The target was a YCII-related domain-containing protein from Actinomycetes.

Target sequence, possibly a single domain of that protein: MTARFAYFYLMGADTARIRSSARAHAEHWRTLALADYLGGPFGDRSGGLITFRADDVRDAERMVASDPFFLEGLLDSWTLKEWAVDGAPG

Starting nanobody, numbered sequentially along the chain: QVKLEESGGGSVQTGGSLRLTCAASGRTSSIYAVGWFRQAPGKEREFVSGIFLDPGSPGYADSVKGRFTISRDNAKNTVDLQMNSLKPEDTAIYYCAAMLRLSDIYRAENYDYWGQGTQVTVSS

Computed backbone of the complex, before any changes:
């Protein structure tokens, strides 16, 4: 059985590098084709939330470490947590 | 405990190449990333390059992109920095460092263990 993860991130100040990396960021998560995937930027574009299933925390960490936003140091802050969804439909 | 030992430093002329190696021992399974930093006399320590050991994702300072290549060998617990097209401004003591929690590879404060450093000198 896989586990659910939530990856919350806030963008830093380097707007030019963020803009130039945004397509690669989106492509990274799209090509992973993760189960139960829901992700995208916040409405004010200050950051984003990505939720998904992965085998374990190290697997989720590998996915984050390969994300262009994370790898290029473009984030102000980030959190990755296993997420026990309460009351979710099956 | 993690121990780090740098090797491969030395003197070279402008345009030359050197290969640095960071050998890790101890609880190496705890390492998320290895970074290279450098410090020239009278200057602050600065980030050079870093690599997440799994999946092997590298990052570079703008000043070294295209000239330096970082690579890792997880079986040998080593991380190498291949430095090509060296310039006098690359002269510094180079330190490797190990990160034990997933974090931003660019900030020295995110690294938990440090090597003793190896001197790189690039002459005109």
């Amino acid at each position: 059985m896989t586990a659910r993860f939530a990856y919350f991130y806030l963008m830093g100040a380097d707007t030019a590098r963020i803009r130039s990396s945004a397509r690669a960021h989106a492509e990274h998560w799209r090509t992973l084709a993760l189960a139960d995937y829901l992700g995208g930027p916040f409405g004010d574009r200050s950051g984003g939330l990505i939720t998904f299933r992965a085998d374990d925390v190290r697997d989720a960490e590998r996915m984050v470490a390969s994300d262009p936003f994370f790898l290029e140091g473009l984030l102000d802050s980030w959190t990755l947590k296993e997420w026990a969804v309460d009351g979710a439909p099956g | 405990q993690v121990k780090l030992e740098e090797s491969g430093g030395g003197s070279v002329q402008t345009g030359g190449s050197l290969r640095l190696t960071c050998a890790a021992s101890g609880r190496t399974s705890s390492i998320y990333a290895v970074g290279w930093f450098r410090q020239a006399p009278g200057k602050e320590r600065e980030f050079v390059s870093g690599i997440f050991l799994d999946p092997g994702s590298p990052g570079y300072a703008d000043s070294v992109k295209g000239r330096f290549t970082i690579s890792r060998d997880n079986a040998k617990n080593t991380v190498d920095l291949q430095m090509n097209s060296l310039k006098p401004e690359d002269t510094a003591i180079y330190y490797c460092a190990a990160m034990l929690r997933l974090s931003d590879i660019y900030r020295a404060e995110n690294y938990d263990y440090w090597g003793q450093g190896t001197q790189v000198t690039v002459s005109s």

Every structure and outcome here came from computational prediction rather than measurement, so real binding may differ.

## Design 1: Gly59→Pro

According to the prediction, Gly59→Pro made the binder much worse at holding the target. In the starting design, our reference, this CDR2 glycine only grazed the target's Leu71. With proline, the complex could not be modelled reliably. Proline restricts the backbone, so it may have ruled out a shape that glycine allowed.

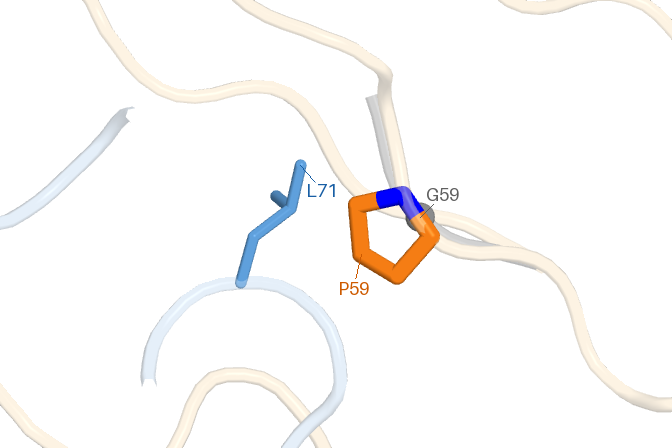
Gly59→Pro is laid onto the earlier design's pose near target Leu71, with the old residue in gray, the new one in orange and the target in blue. Throughout, dashed lines are the polar contacts of just the one model drawn; a bond that most other predictions lack is treated as absent in the text.

## Design 2: Asp54→Ser

With Asp54→Ser, the binder's predicted affinity fell sharply. The aspartate, also in CDR2, had rested against Arg62 on a target helix and formed a salt bridge with it. Serine is shorter and uncharged, and this variant found no convincing binding position, which suggested that the charge pair helped anchor the loop.

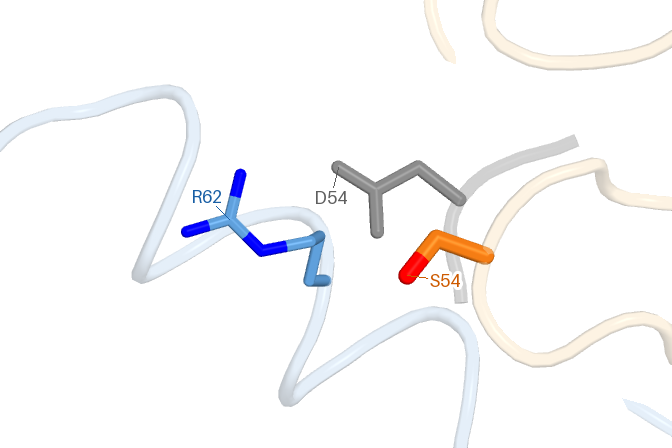
Asp54→Ser is shown with target Arg62.

## Design 3: Asp54→Glu

The binder bearing Asp54→Glu was predicted to engage the target less tightly than the reference. Glutamate kept the negative charge and still lay against the target's Arg62, but the salt bridge was gone. Its extra carbon probably put the carboxylate out of register, so reach seemed to matter as well as charge.

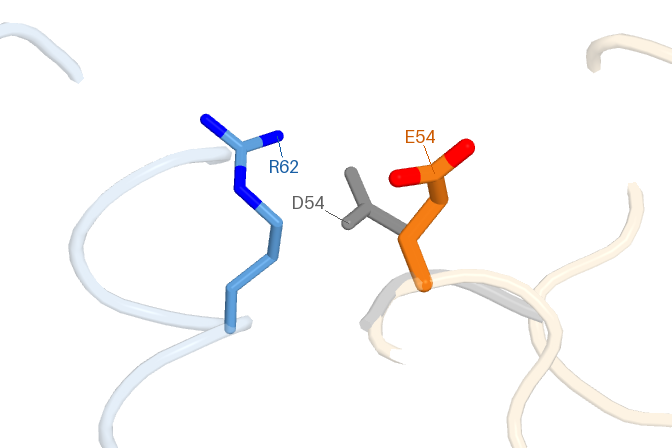
Here is Asp54→Glu beside target Arg62.

## Design 4: Pro55→Thr

For Pro55→Thr, the computed change in binding was a decrease. This CDR2 proline had pressed against the target's Arg62, whereas threonine only brushed Arg62 and Ser66. The ring likely supplied both a snug surface and a stiff turn beside the binder's Asp54.

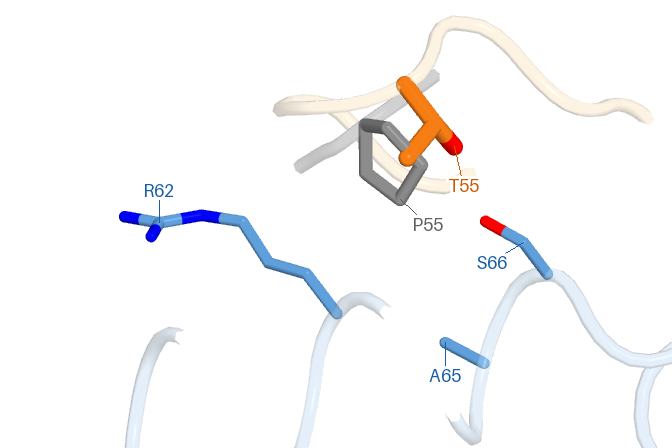
Pro55→Thr appears with target Arg62, Ala65 and Ser66.

## Design 5: Tyr32→Phe

My read on Tyr32→Phe, from the prediction, was probably no real difference in affinity. In CDR1, the tyrosine had leaned on the target's Arg58 and Glu61 and hydrogen-bonded to Glu61. Phenylalanine, lacking the hydroxyl, lost that bond and settled against the target's Glu61, Arg62 and Ala65, while the binder's Leu102 also reached Ala65. The new packing may have made up for the loss. We kept tyrosine.

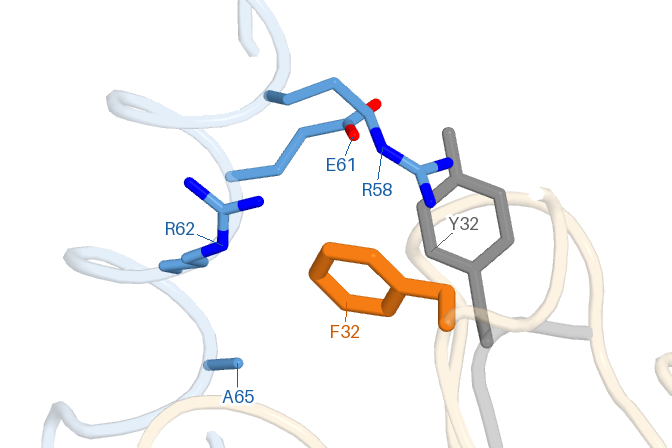
Tyr32→Phe is drawn among target Arg58, Glu61, Arg62 and Ala65.

## Design 6: Ser57→Asn

The prediction had Ser57→Asn leaving the binder no better or worse at holding the target. Both residues sat against the target's Leu71 from CDR2, and asparagine added a hydrogen bond to the target's Ser66. Such a bond can earn little when both partners must give up water to make it, which may be why nothing was gained. Serine stayed.

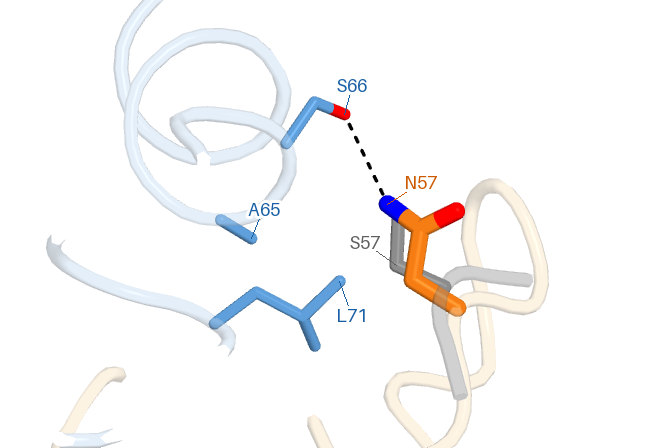
Ser57→Asn is shown near target Ala65, Ser66 and Leu71.

## Design 7: Gly59→His

When the binder was modified through Gly59→His, its expected affinity dropped steeply. Glycine's faint contact with the target's Leu71 gave way to a complex with no trustworthy arrangement. Proline and histidine are very different, yet both were costly here, so I inferred that the position needed glycine's small size, its backbone freedom, or both.

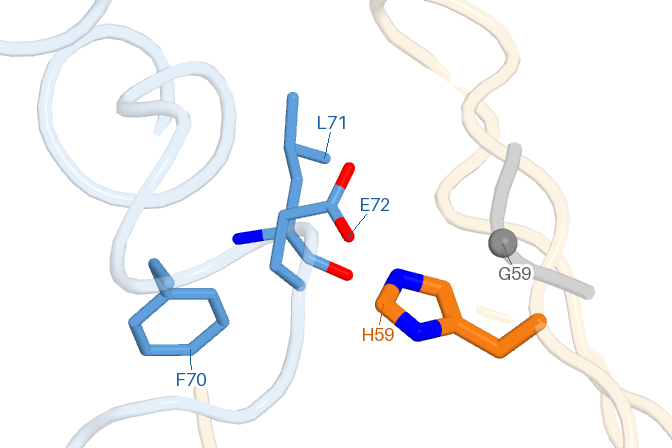
Here is Gly59→His with target Phe70, Leu71 and Glu72.

## Design 8: Leu102→Ile

Carrying Leu102→Ile, the binder was predicted to engage the target far less tightly than the reference. This CDR3 leucine had nestled among the target's helical Glu61, Val64 and Phe70 and, on a strand, Trp78. With isoleucine, the binder could not be placed with any certainty. The two are equally greasy, but isoleucine branches closer to the backbone, so this largely hydrophobic patch appeared to select for shape.

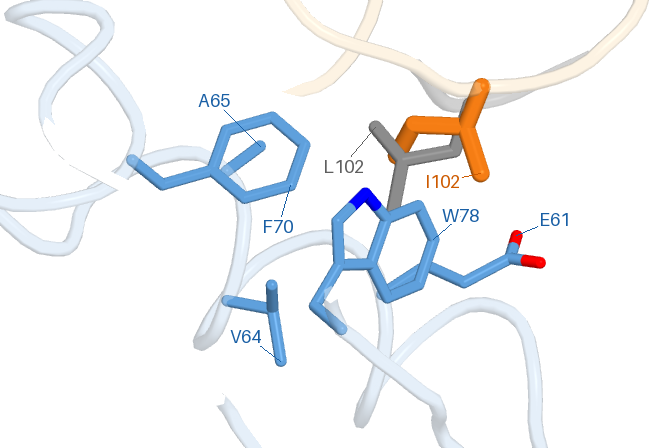
Leu102→Ile appears among target Glu61, Val64, Ala65, Phe70 and Trp78.

## Design 9: Ser103→Thr

For Ser103→Thr, computed binding was essentially unchanged. Serine, the next residue along CDR3, only skimmed the target's Phe70 and Trp78, and threonine did the same. There seemed to be room for the extra methyl group but little for it to do, and the reference stood.

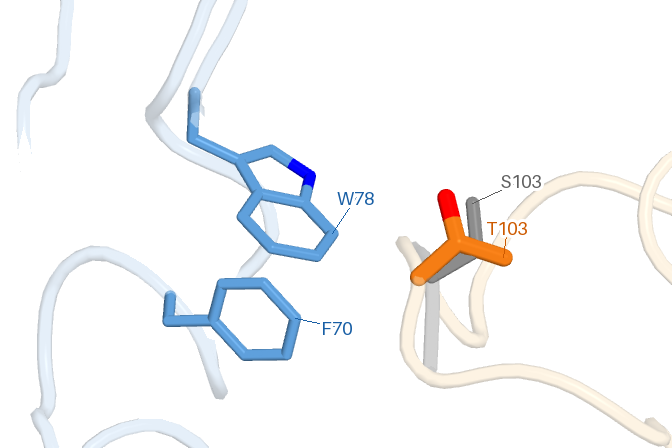
Ser103→Thr is drawn beside target Phe70 and Trp78.

## Design 10: Tyr32→Asn

I read the prediction for Tyr32→Asn as a probable large loss in affinity. Where tyrosine had covered the target's Arg58 and Glu61, asparagine yielded no dependable complex. It can form hydrogen bonds, but it is short and has no ring. Since phenylalanine had been tolerated, the broad aromatic surface looked more important than the polar group.

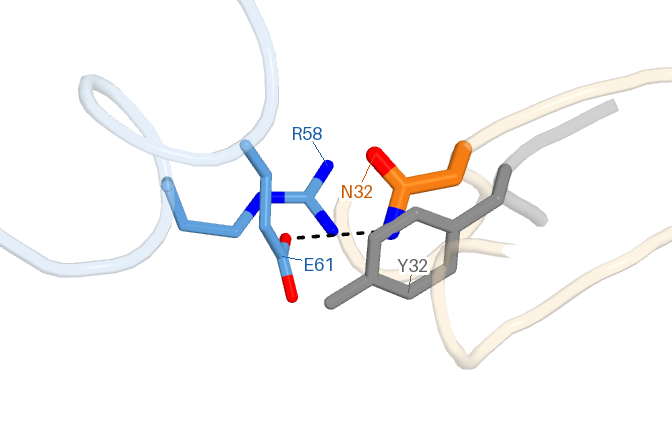
Tyr32→Asn is shown with target Arg58 and Glu61.

## Design 11: Pro58→Ala

According to the prediction, Pro58→Ala made the binder much better at holding the target. Proline and alanine alike made only glancing contact with the target's Leu71. The difference showed up next door in CDR2, where the binder's Ser57 gained a hydrogen bond to the backbone of the target's Ala65. Removing the proline ring plausibly let the loop relax into a closer fit. This design became the reference, and Ala58 was carried forward.

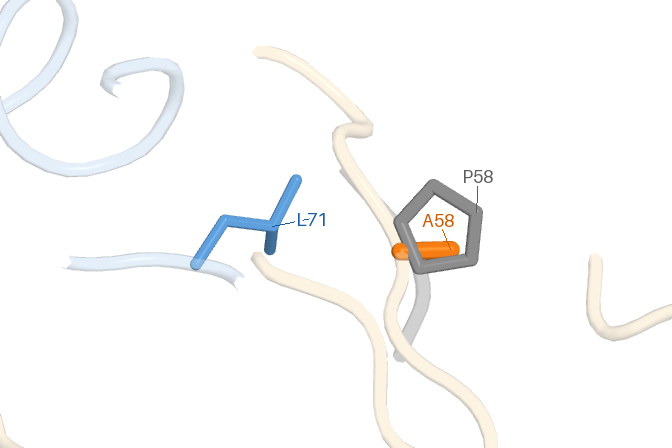
Here is Pro58→Ala beside target Leu71.

## Design 12: Phe52→Leu

Once Phe52→Leu was introduced, predicted affinity fell far below that of the new reference. The CDR2 phenylalanine had lain across the target's Ala65, Phe70 and Leu71, a nonpolar stretch of helical surface. Leucine left the binding position unresolved. Although hydrophobic, it probably could not cover that surface as a flat ring did.

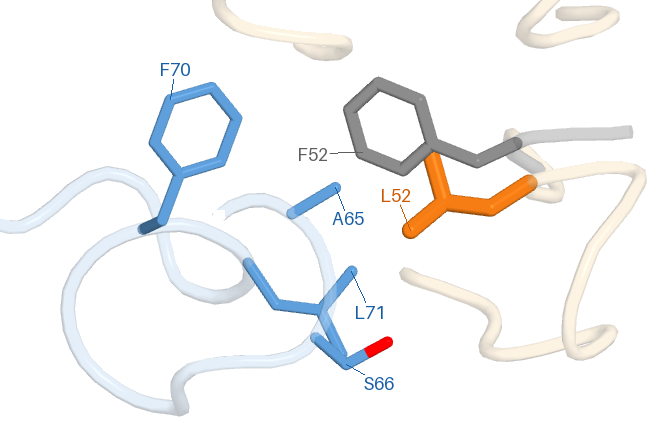
Phe52→Leu appears with target Ala65, Ser66, Phe70 and Leu71.

## Design 13: Ser103→Gly

The binder with Ser103→Gly was expected to engage the target less tightly than the reference. Glycine kept the same light touch on the target's Phe70 and Trp78, so the contacts did not explain the loss. Given that threonine had been tolerated, one possibility was that glycine loosened the backbone next to the binder's Leu102.

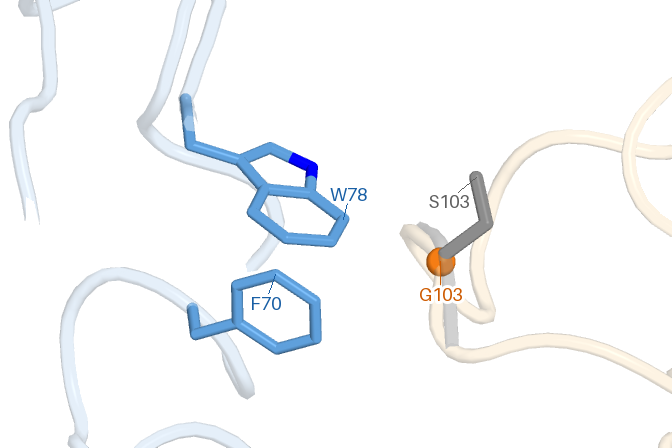
Ser103→Gly is drawn near target Phe70 and Trp78.

## Design 14: Tyr32→Ile

For Tyr32→Ile, the modelled effect on binding was a decrease. Isoleucine only just reached the target's Arg58 and Glu61, and the hydrogen bond to Glu61 disappeared. The backbone of the binder's Ser29 picked up a hydrogen bond to Arg58, apparently too little to compensate. Nonpolar bulk seemed only a partial substitute for an aromatic ring.

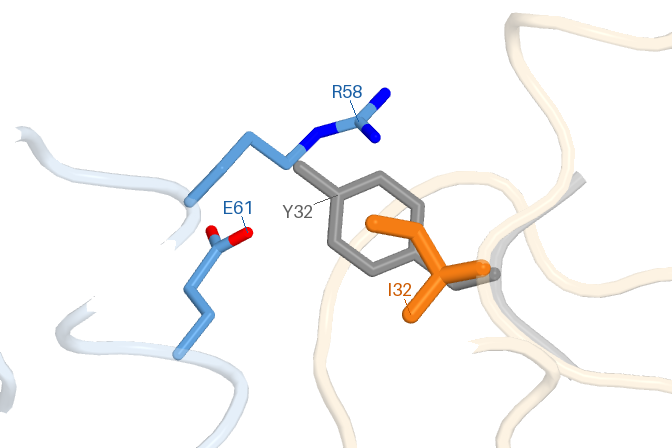
Tyr32→Ile is shown beside target Arg58 and Glu61.

## Design 15: Phe52→Val

My reading of the computed result for Phe52→Val was a likely heavy loss in affinity. The ring that had spanned the target's Ala65, Phe70 and Leu71 was replaced by a side chain smaller even than leucine, and again no credible complex emerged. Both substitutions pointed to a need for a large, probably aromatic, residue.

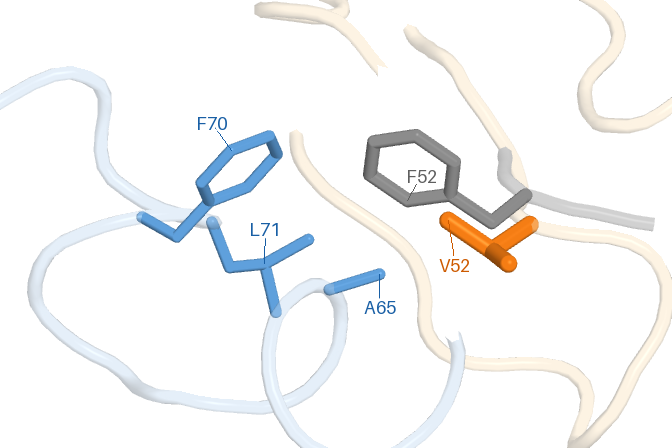
Here is Phe52→Val with target Ala65, Phe70 and Leu71.

## Design 16: Tyr106→His

By the prediction, Tyr106→His made the binder better at holding the target. The CDR3 tyrosine had hydrogen-bonded to the backbone of the target's Leu71 and rested on Glu72 and Gly73. Histidine kept only the Glu72 contact, while the binder's Leu102 gained one with the target's Ala65. A smaller ring may have let CDR3 seat differently, but that same Leu102 contact had come with Tyr32→Phe and brought no net gain, so the explanation remained uncertain. His106 joined Ala58 in the reference.

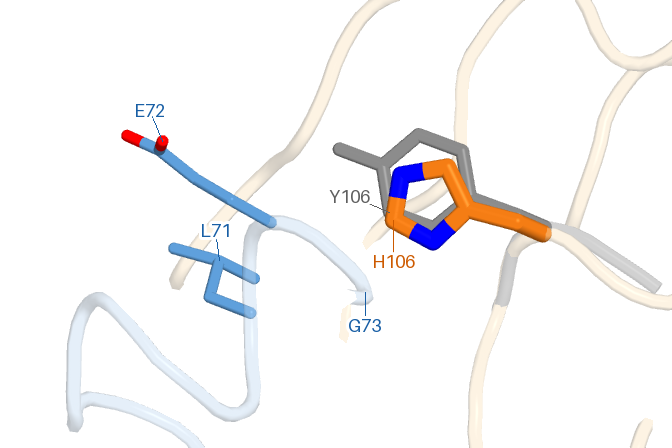
Tyr106→His appears with target Leu71, Glu72 and Gly73.

## Design 17: His106→Arg

With His106→Arg, the binder's predicted affinity held steady. Arginine kept the contact with the target's Glu72, added a salt bridge to it, and hydrogen-bonded to the backbone of Leu71 and Glu72. It also brought its positive charge near the target's Arg17. That repulsion, and the cost of ordering a long side chain, may have cancelled the gains. Histidine stayed.

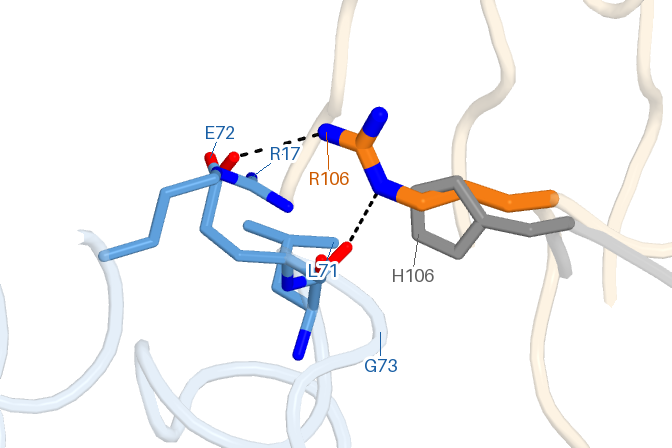
His106→Arg is drawn among target Arg17, Leu71, Glu72 and Gly73.

## What the target asked of a binder

The best design overall carried Pro58→Ala + Tyr106→His. It was predicted to bind much more tightly than the starting nanobody, and its interface was modelled with confidence.

Final sequence: QVKLEESGGGSVQTGGSLRLTCAASGRTSSIYAVGWFRQAPGKEREFVSGIFLDPGSAGYADSVKGRFTISRDNAKNTVDLQMNSLKPEDTAIYYCAAMLRLSDIHRAENYDYWGQGTQVTVSS

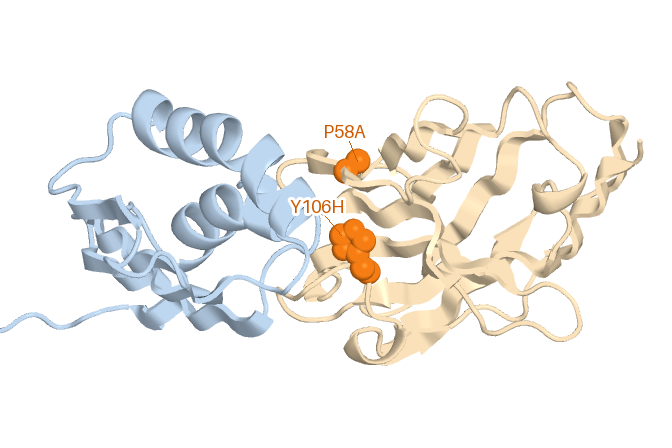
The whole final complex is shown with the target in pale blue, the binder in pale orange and the side chains from Pro58→Ala + Tyr106→His as orange spheres.

The predictions favored two well-fitted hydrophobic anchors on the binder: Phe52 across the target's Ala65, Phe70 and Leu71, and Leu102 against its Glu61, Val64, Ala65, Phe70 and Trp78. On the charged part of the site, they favored an aromatic residue at binder position 32, tyrosine or phenylalanine, against the target's Glu61. The target's Arg62 was best met by the short, acidic Asp54, with Pro55 alongside.

Around those anchors, the predictions preferred a CDR2 with alanine at 58 and glycine at 59, with Ser57 bonding to the target's backbone. Binder position 103 accepted serine or threonine. At 106, facing the target's Glu72, histidine did better than tyrosine, and arginine did about as well as histidine.

The things to avoid, on these predictions, were smaller aliphatic residues at binder position 52, isoleucine at 102, loss of the ring at 32 or 55, and a longer or uncharged residue at 54. So were proline at 58, proline or histidine at 59, and glycine at 103. Extra polar bonds alone did not reliably raise predicted affinity, and the largest gain came from a residue that hardly met the target at all.